# Fitting a minibinder to adenine phosphoribosyltransferase

The surface in question, on adenine phosphoribosyltransferase from Helotiales, is a largely hydrophobic strand edge with helices on one side and further strands on the other. A 66-residue minibinder covers it with a three-stranded sheet and a helix. Nothing here is measured in the laboratory: structures and binding effects alike are computed predictions.

Target sequence: MSTSPQTPESNQQLTTDHASQRREPESTPSSSELTSVTLKLRKALRNFPDFPIPGIDFVDILPLFANHDLHESLIRALELQVLLVNDGKKPDVIVGLDARGFLFGPSLALRLGAGFAPVRKRGKLPGPTEEASFEKEYGQDYFQIQKDAIKPGNRYWL

Starting binder: DIIIIIVALLFNNDDDDDDDVDKIIKAALKLIRSVTGGKSIVSVRFYNSFESKNISIIGYRFELDV

In silico complex, binder last:
Amino acid sequence: MSTSPQTPESNQQLTTDHASQRREPESTPSSSELTSVTLKLRKALRNFPDFPIPGIDFVDILPLFANHDLHESLIRALELQVLLVNDGKKPDVIVGLDARGFLFGPSLALRLGAGFAPVRKRGKLPGPTEEASFEKEYGQDYFQIQKDAIKPGNRYWL
Amino acid sequence: DIIIIIVALLFNNDDDDDDDVDKIIKAALKLIRSVTGGKSIVSVRFYNSFESKNISIIGYRFELDV
């Protein structure tokens, strides 16, 4: 779609007020809303030079959680992204990785009507777990998930 | 079908561990395959909309055949 010319007056009569604004299915499905929210969120990030070591410009995301409006906007933006890539369908489970996935994963899952399952570093989850390693240049790290964290079709288990 | 979204907040390009994203996601995929009995998974990667050069939220969509 052409960037709707900045002249809305010349355009308003063609688009019936309700239908066209409620239906932007193909070329621009809420991308203008997502763009607007993204700019708002980016302005709230803050930088800490030389943290945790010299030469790093650390971008702090915590202000987005400390303010209710920013927090709601963050979760809304993530919700829109999930729906966009999933053709409007809601997921069944959000899996959040240790540790920062825990900051937004549960709220995102709640908004989408999904369950939430954490993946944690070895030794931090109780009960039976599955484990996977990934290689680093000099060794391996390990992640775990509880064996019953994702249960397809087993609704009577709860 | 079961749709699973893996989300992570990862630091990019501000230290020497810039290849950890793919390895972390592969490990998470192995975990999901293990707990779902190895069913087929369809993955679609997407990026968050507030990404900066040093921070990304990355999501992977997985779909299980039932």
């Amino acid at each position: 779609m052409s960037t709707s010319p900045q002249t809305p007056e010349s355009n308003q009569q063609l688009t019936t007020d309700h239908a066209s604004q409620r239906r932007e299915p193909e070329s621009t499905p809420s991308s203008s809303e997502l763009t607007s929210v993204t700019l708002k969120l980016r302005k709230a990030l803050r930088n800490f030079p030389d943290f945790p070591i010299p030469g790093i410009d650390f971008v702090d995301i915590l202000p987005l959680f400390a303010n209710h409006d920013l927090h709601e906007s963050l979760i809304r933006a993530l919700e829109l992204q999930v729906l966009l890539v999933n053709d409007g369908k809601k997921p069944d489970v959000i899996v959040g990785l240790d540790a920062r996935g825990f900051l937004f994963g549960p709220s995102l899952a709640l908004r989408l009507g999904a369950g939430f399952a954490p993946v944690r570093k070895r030794g931090k989850l109780p009960g039976p777990t599955e484990e996977a390693s990934f290689e680093k240049e000099y060794g391996q790290d390990y992640f775990q998930i509880q064996k019953d964290a994702i249960k397809p079709g087993n609704r009577y288990w709860l | 079908d079961i749709i699973i979204i893996i989300v992570a907040l990862l630091f990019n390009n501000d230290d020497d561990d810039d290849d950890d994203v793919d390895k972390i996601i592969k490990a998470a995929l192995k975990l999901i395959r293990s707990v779902t009995g190895g069913k087929s998974i369809v993955s679609v990667r997407f990026y968050n909309s507030f990404e900066s050069k040093n921070i990304s939220i990355i999501g992977y969509r997985f779909e299980l055949d039932v």

The binder's first strand pairs with the target's D92 to L97. Its other strands face the target helix bearing Q81, V82 and V85, while its own helix lies across target E130 to F134. Each variant is compared with the parent, the best design so far, which changes only when a variant beats it. Swaps always refer to the binder.

## The paired strand and its neighbors

The first variant is I5V/L10T/R61Y. Binder I5 rests against target V82, P91 and I94, L10 has no steady partner, and R61 hydrogen-bonds to target N86. The predicted result is enhanced binding, so this becomes the parent.

V5 gives up V82 but keeps the strand pairing, T10 grazes target R100, and Y61 leans on N86. Binder Y47 also settles against target Q81 and V85. Closer packing along that helix may explain the gain, though no single swap can be credited.

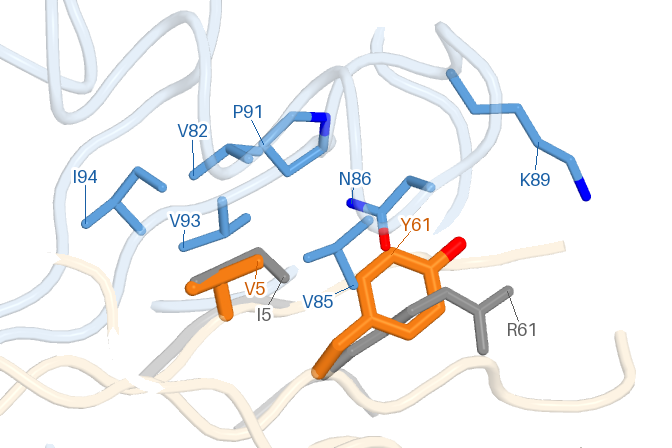
I5V and R61Y near target V82, N86, P91 and I94, with old side chains gray, new ones orange and target residues blue. Only one of the repeated predictions is pictured each time, with dashes for its possible hydrogen bonds; only those that persist from model to model count as bonds in the text.

In V7A/N13P/N54D, binder V7 starts out against target I94 and F104, N13 brushes I56 and D57, and N54 touches V59 and hydrogen-bonds to the backbone of D57. Predicted affinity decreases relative to the parent.

A7 no longer reaches I94, P13 has no lasting contact, and D54 puts a negative charge beside the target's D57. Lost packing and charge repulsion are both plausible causes.

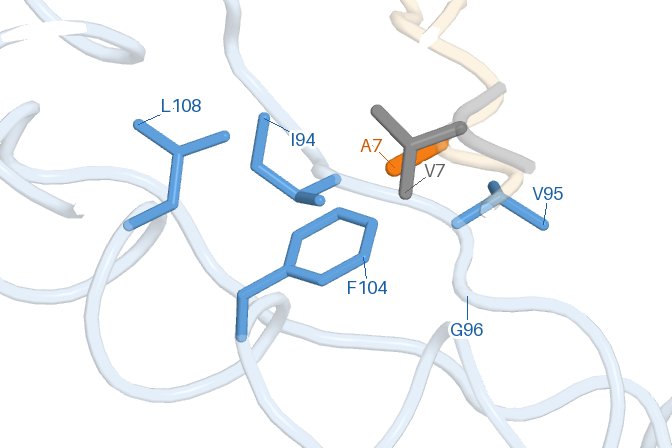
V7A beside target I94, V95 and F104.

## The helix and the sheet beside it

V35F/E51D alters a valine nestled among target E130, K147 and I150, and a glutamate whose backbone hydrogen-bonds to target R42. Computed affinity goes down. The variant cannot be placed reliably on the target, so its contacts are unknown. A phenyl ring may be too large for the valine's niche.

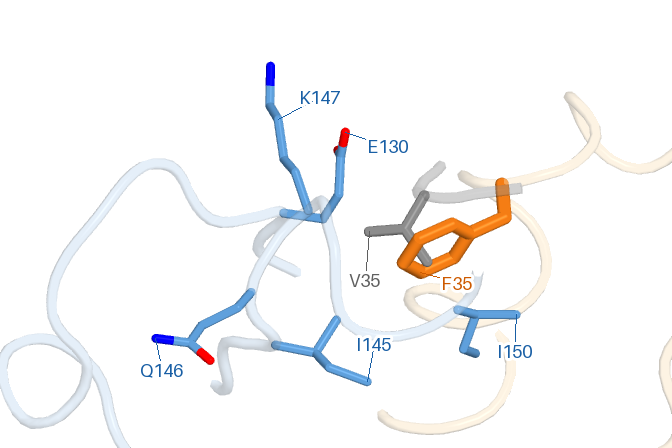
V35F among target E130, K147 and I150.

A27D/Y47F changes an alanine lying on target F134 and a tyrosine covering target Q81, V82 and V85. What follows for predicted binding is impairment, with no trustworthy model of the complex. Pressing a carboxylate against an aromatic face is usually costly, which casts suspicion on D27, but the pair cannot be separated here.

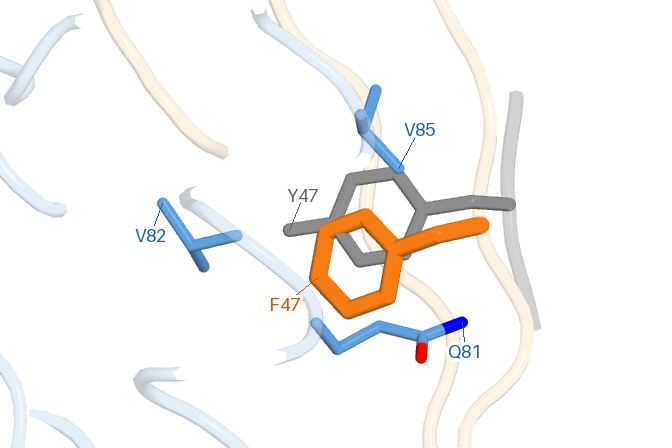
Y47F beside target Q81, V82 and V85.

Next is I3N/V5M/T10Q. Binder I3 touches target K89 and P91, V5 touches P91 and I94, and T10 skims R100. Modelled affinity is roughly maintained, and the parent stays.

N3 loses K89, M5 reaches V82, and Q10 finds no regular partner. The backbone hydrogen bonds to target D92, V93 and V95 survive, which probably explains why such different side chains are tolerated.

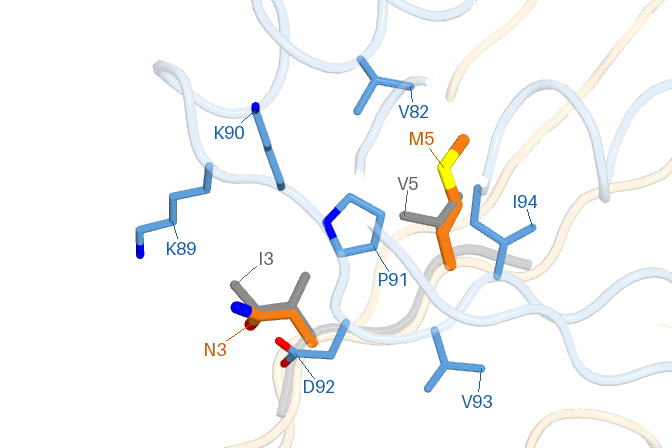
V5M and I3N near target V82, P91 and I94.

F11I/N13D/V35F replaces a phenylalanine on target R100, an asparagine at the fringe of target I56 and D57, and again the valine beside target I150. Computed affinity is sharply down, and the binder's position is uncertain. Both variants carrying F35 fare poorly, strengthening the case against bulk there, although D13 might also repel the target's D57.

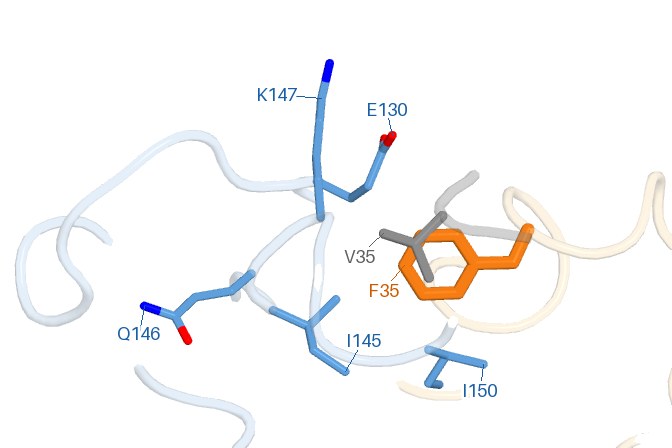
V35F next to target E130, I145 and I150.

In I6K/A28V/I57V, binder I6 lies on target V95 and L97, A28 just reaches L97, and I57 meets L78 and F104. The prediction is a severe impairment of binding, with no dependable arrangement of the chains. Lysine would bring a charge into a greasy patch, a likely penalty, while the valines could add crowding at 28 and leave a gap at 57.

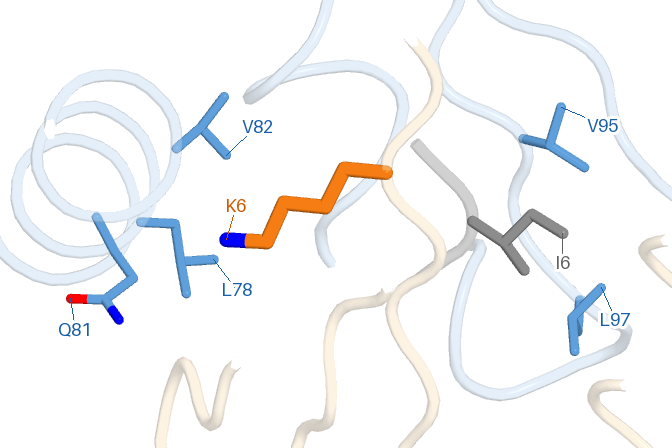
I6K, with the variant laid onto the parent's pose, near target V95 and L97.

L31R/I57L/Y61F involves the leucine cradled by target V119, E130 to A132 and F143 to I145. It also alters I57, on target L78 and F104, and Y61, on target N86. Against the parent, predicted affinity falls steeply, and no convincing complex emerges. Burying arginine in the leucine's pocket seems the harshest change, though the other swaps may contribute.

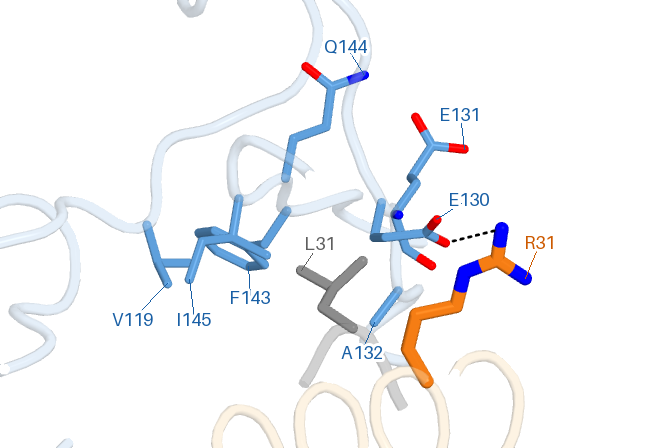
L31R among target V119, A132, F143 and I145.

I24E/Y47F pairs a swap on target F134 and F143 with another removal of the tyrosine hydroxyl over target Q81, V82 and V85. Computed affinity is up, and both swaps are carried forward.

E24 and F47 keep their predecessors' partners, and binder S34 gains a hydrogen bond to target E130. Glutamate's methylenes may lie on the rings while its charge stays in water. Since F47 is acceptable here, A27D looks the likelier cause of the earlier loss.

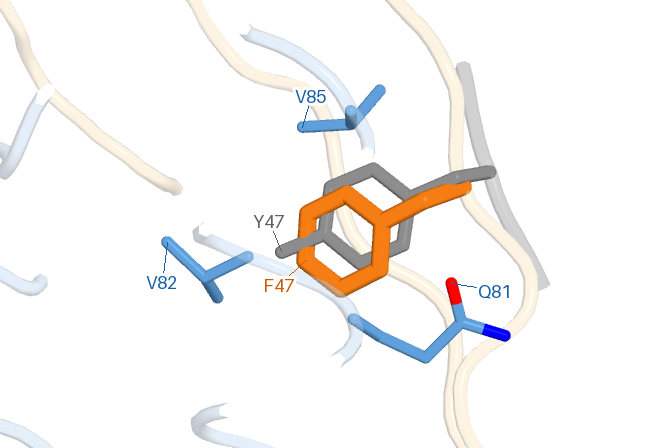
Y47F facing target Q81, V82 and V85.

## The ends of the strand and helix

In I3R/I4V, binder I3 touches target P91 while pairing with D92 and V93, and I4 rests on V95 and I150. Enhanced binding is the predicted consequence, making this the parent.

R3 keeps those contacts and adds a hydrogen bond to the backbone of target K90, while V4 packs on V93 instead. Nearby, binder Y61 gains P91 and its own bond to the K90 backbone, and binder E63 bonds to target N86. This polar network plausibly fastens the end of the sheet.

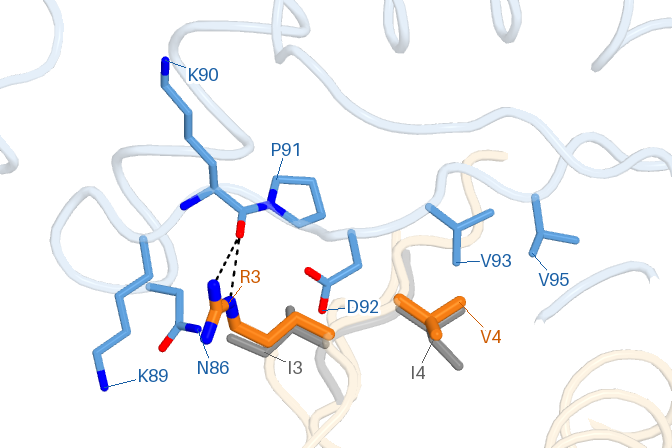
I3R and I4V near target K90, P91, V93 and V95.

R3T/L31W/V35D removes that arginine from target K90, the leucine from its pocket by target F143, and the valine from target E130, I145, K147 and I150. Expected affinity decreases greatly, and the model offers no reliable placement. Tryptophan may overfill the pocket, aspartate would sit near both hydrophobic residues and E130, and threonine is probably too short to replace arginine's bond.

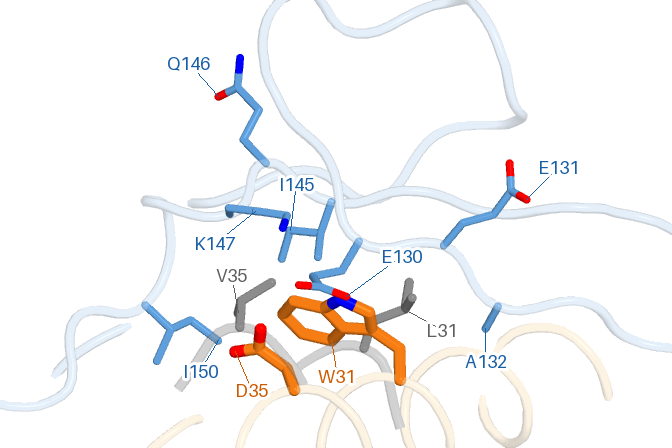
L31W and V35D near target E130, A132, I145 and I150.

## Across the sheet

In A8K/F11N/N48R, binder A8 lightly touches target F104, F11 lies against V59 and R100, and the backbone of N48 hydrogen-bonds to Q81. Computed affinity goes up, and all three swaps pass into the parent.

K8 lies along target L97, presumably using its hydrocarbon stem, whereas N11 and R48 only graze R100 and Q81. Binder I2 gains target D92, and binder N54 bonds to target D57. With contacts both won and lost, the source of the gain is unclear.

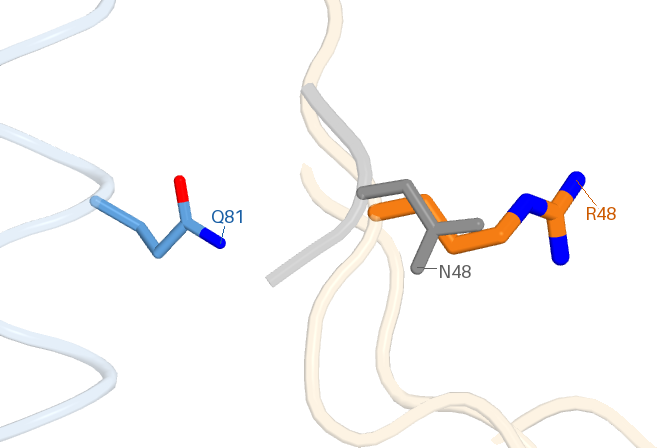
N48R beside target Q81.

R45K/F46K changes an arginine resting on target V85 and a phenylalanine that scarcely reaches it. Essentially no net effect on binding is predicted, so the parent stands. Each lysine reproduces the old contact, suggesting that a long stem suffices at 45 and that the ring at 46 adds little.

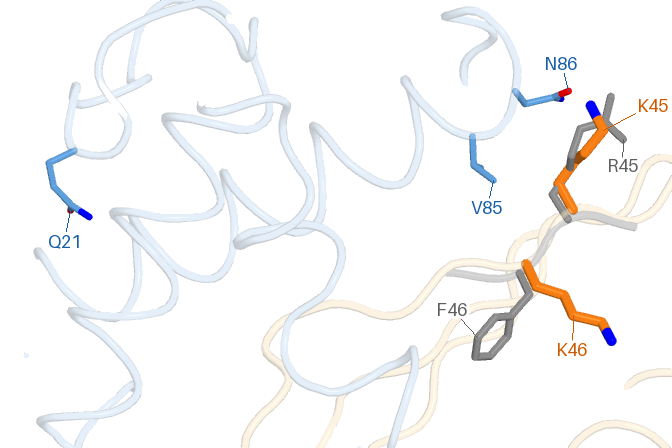
R45K and F46K near target V85 and N86.

In V7L/D20L, binder V7 touches target F104 and pairs with V95, while D20 has no stable contact. Predicted affinity holds about level, and neither swap is kept.

L7 extends to target I94 and L108, L20 remains unengaged, and binder N54 loses its bond to target D57. There appears to be room for leucine at 7, but extra contacts need not bring a gain.

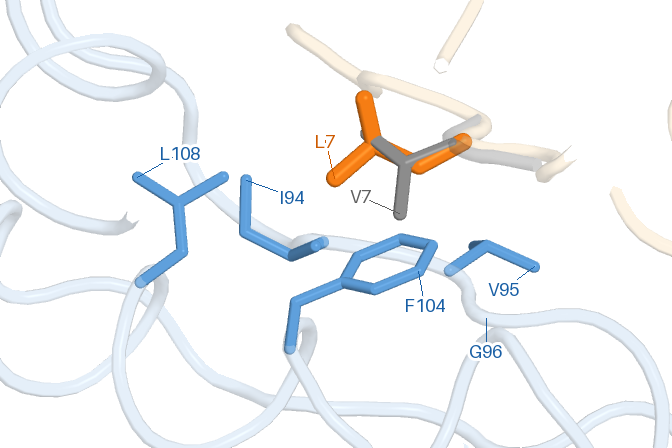
V7L among target I94, F104 and L108.

S34G/F47Y takes away the serine that hydrogen-bonds to target E130 and restores tyrosine over target Q81, V82 and V85. Computed affinity is far down.

Y47 touches the same residues, but G34 hardly reaches E130. Binder Y61 loses target V85 and a bond to the K89 backbone, and replaces binder E63 in bonding to target N86. Glycine may weaken the helix as well as dropping a bond, and the returning hydroxyl may disturb the sheet's contacts.

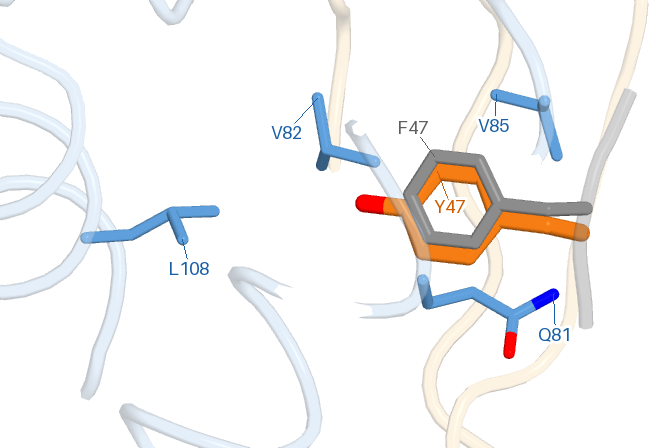
F47Y near target Q81, V82, V85 and L108.

In N11D/R45N/I55M, binder N11 skims target R100, R45 lies on V85, and I55 sits against V59 and I61. What follows is a large predicted impairment.

The binder shifts on the target. D11 forms a salt bridge with R100 and N45 touches V82, but M55 has no steady partner and binder R3 loses its bond to target K90. The new charge pair apparently cannot make up for the disturbed fit.

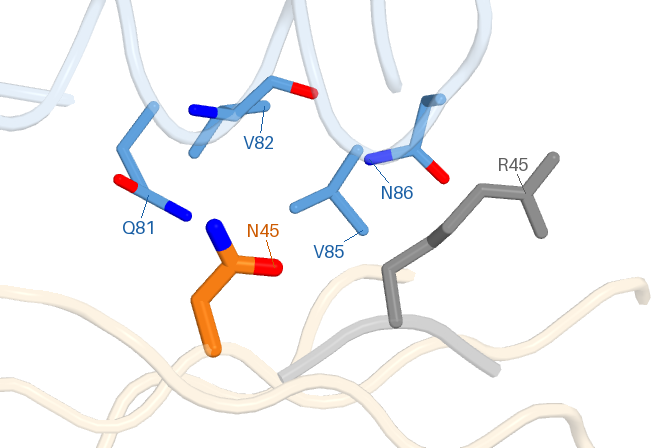
R45N, with the old binder laid onto the new pose, near target V82 and V85.

K30F/I57L/Y61H alters K30, on target A132, and I57, on target L78 and F104. It also replaces Y61, which by now covers target V82, V85, N86 and P91 and bonds to the backbone of K89 and K90. Modelled affinity decreases markedly from the parent's.

F30 and L57 keep the same partners. H61 retains only N86, to which it hydrogen-bonds, and binder E63 loses its bond there. The smaller ring probably cannot bridge the target's helix and loop, although L57 also appeared in an earlier poor variant.

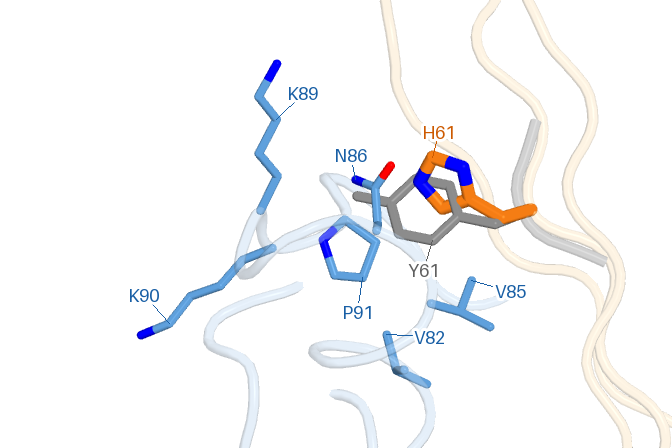
Y61H among target V85, N86, K89, K90 and P91.

## The interface as a whole

The best design is the parent formed by A8K/F11N/N48R, which also carries I5V/L10T/R61Y, I24E/Y47F and I3R/I4V. It is predicted to bind far better than the starting binder, with a confidently modelled interface.

Final binder: DIRVVIVKLTNNNDDDDDDDVDKEIKAALKLIRSVTGGKSIVSVRFFRSFESKNISIIGYYFELDV

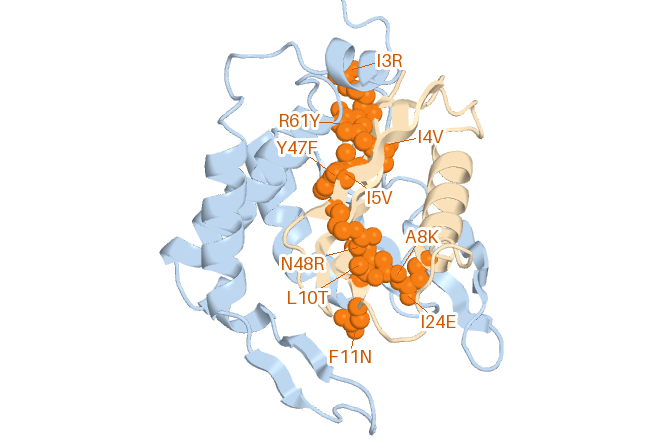
The final complex, with the target pale blue, the binder pale orange and side chains that differ from the start as orange spheres.

Because swaps came in groups, preferences at single positions are inferences. The predictions favor a binder strand paired with target D92 to V95, with hydrophobic side chains at binder positions 5, 6, 7 and 9. Arginine at 3 and tyrosine at 61 suit the exposed backbone around target K90, supported by binder E63 at target N86 and K89. Elsewhere on the sheet, they favor phenylalanine at 47 over target V82 and V85, a long side chain at 45, and isoleucines at 55 and 57.

On the binder's helix, they favor alanine at 27 against target F134, leucine in the pocket at 31, serine at 34 for target E130, and compact valine at 35. Charge is accepted at 8, 24 and 46. The changes to avoid are charge at 6, 27, 31 or 35, large rings at 31 or 35, an acid at 54 beside target D57, and any new contact won at the expense of the surrounding fit.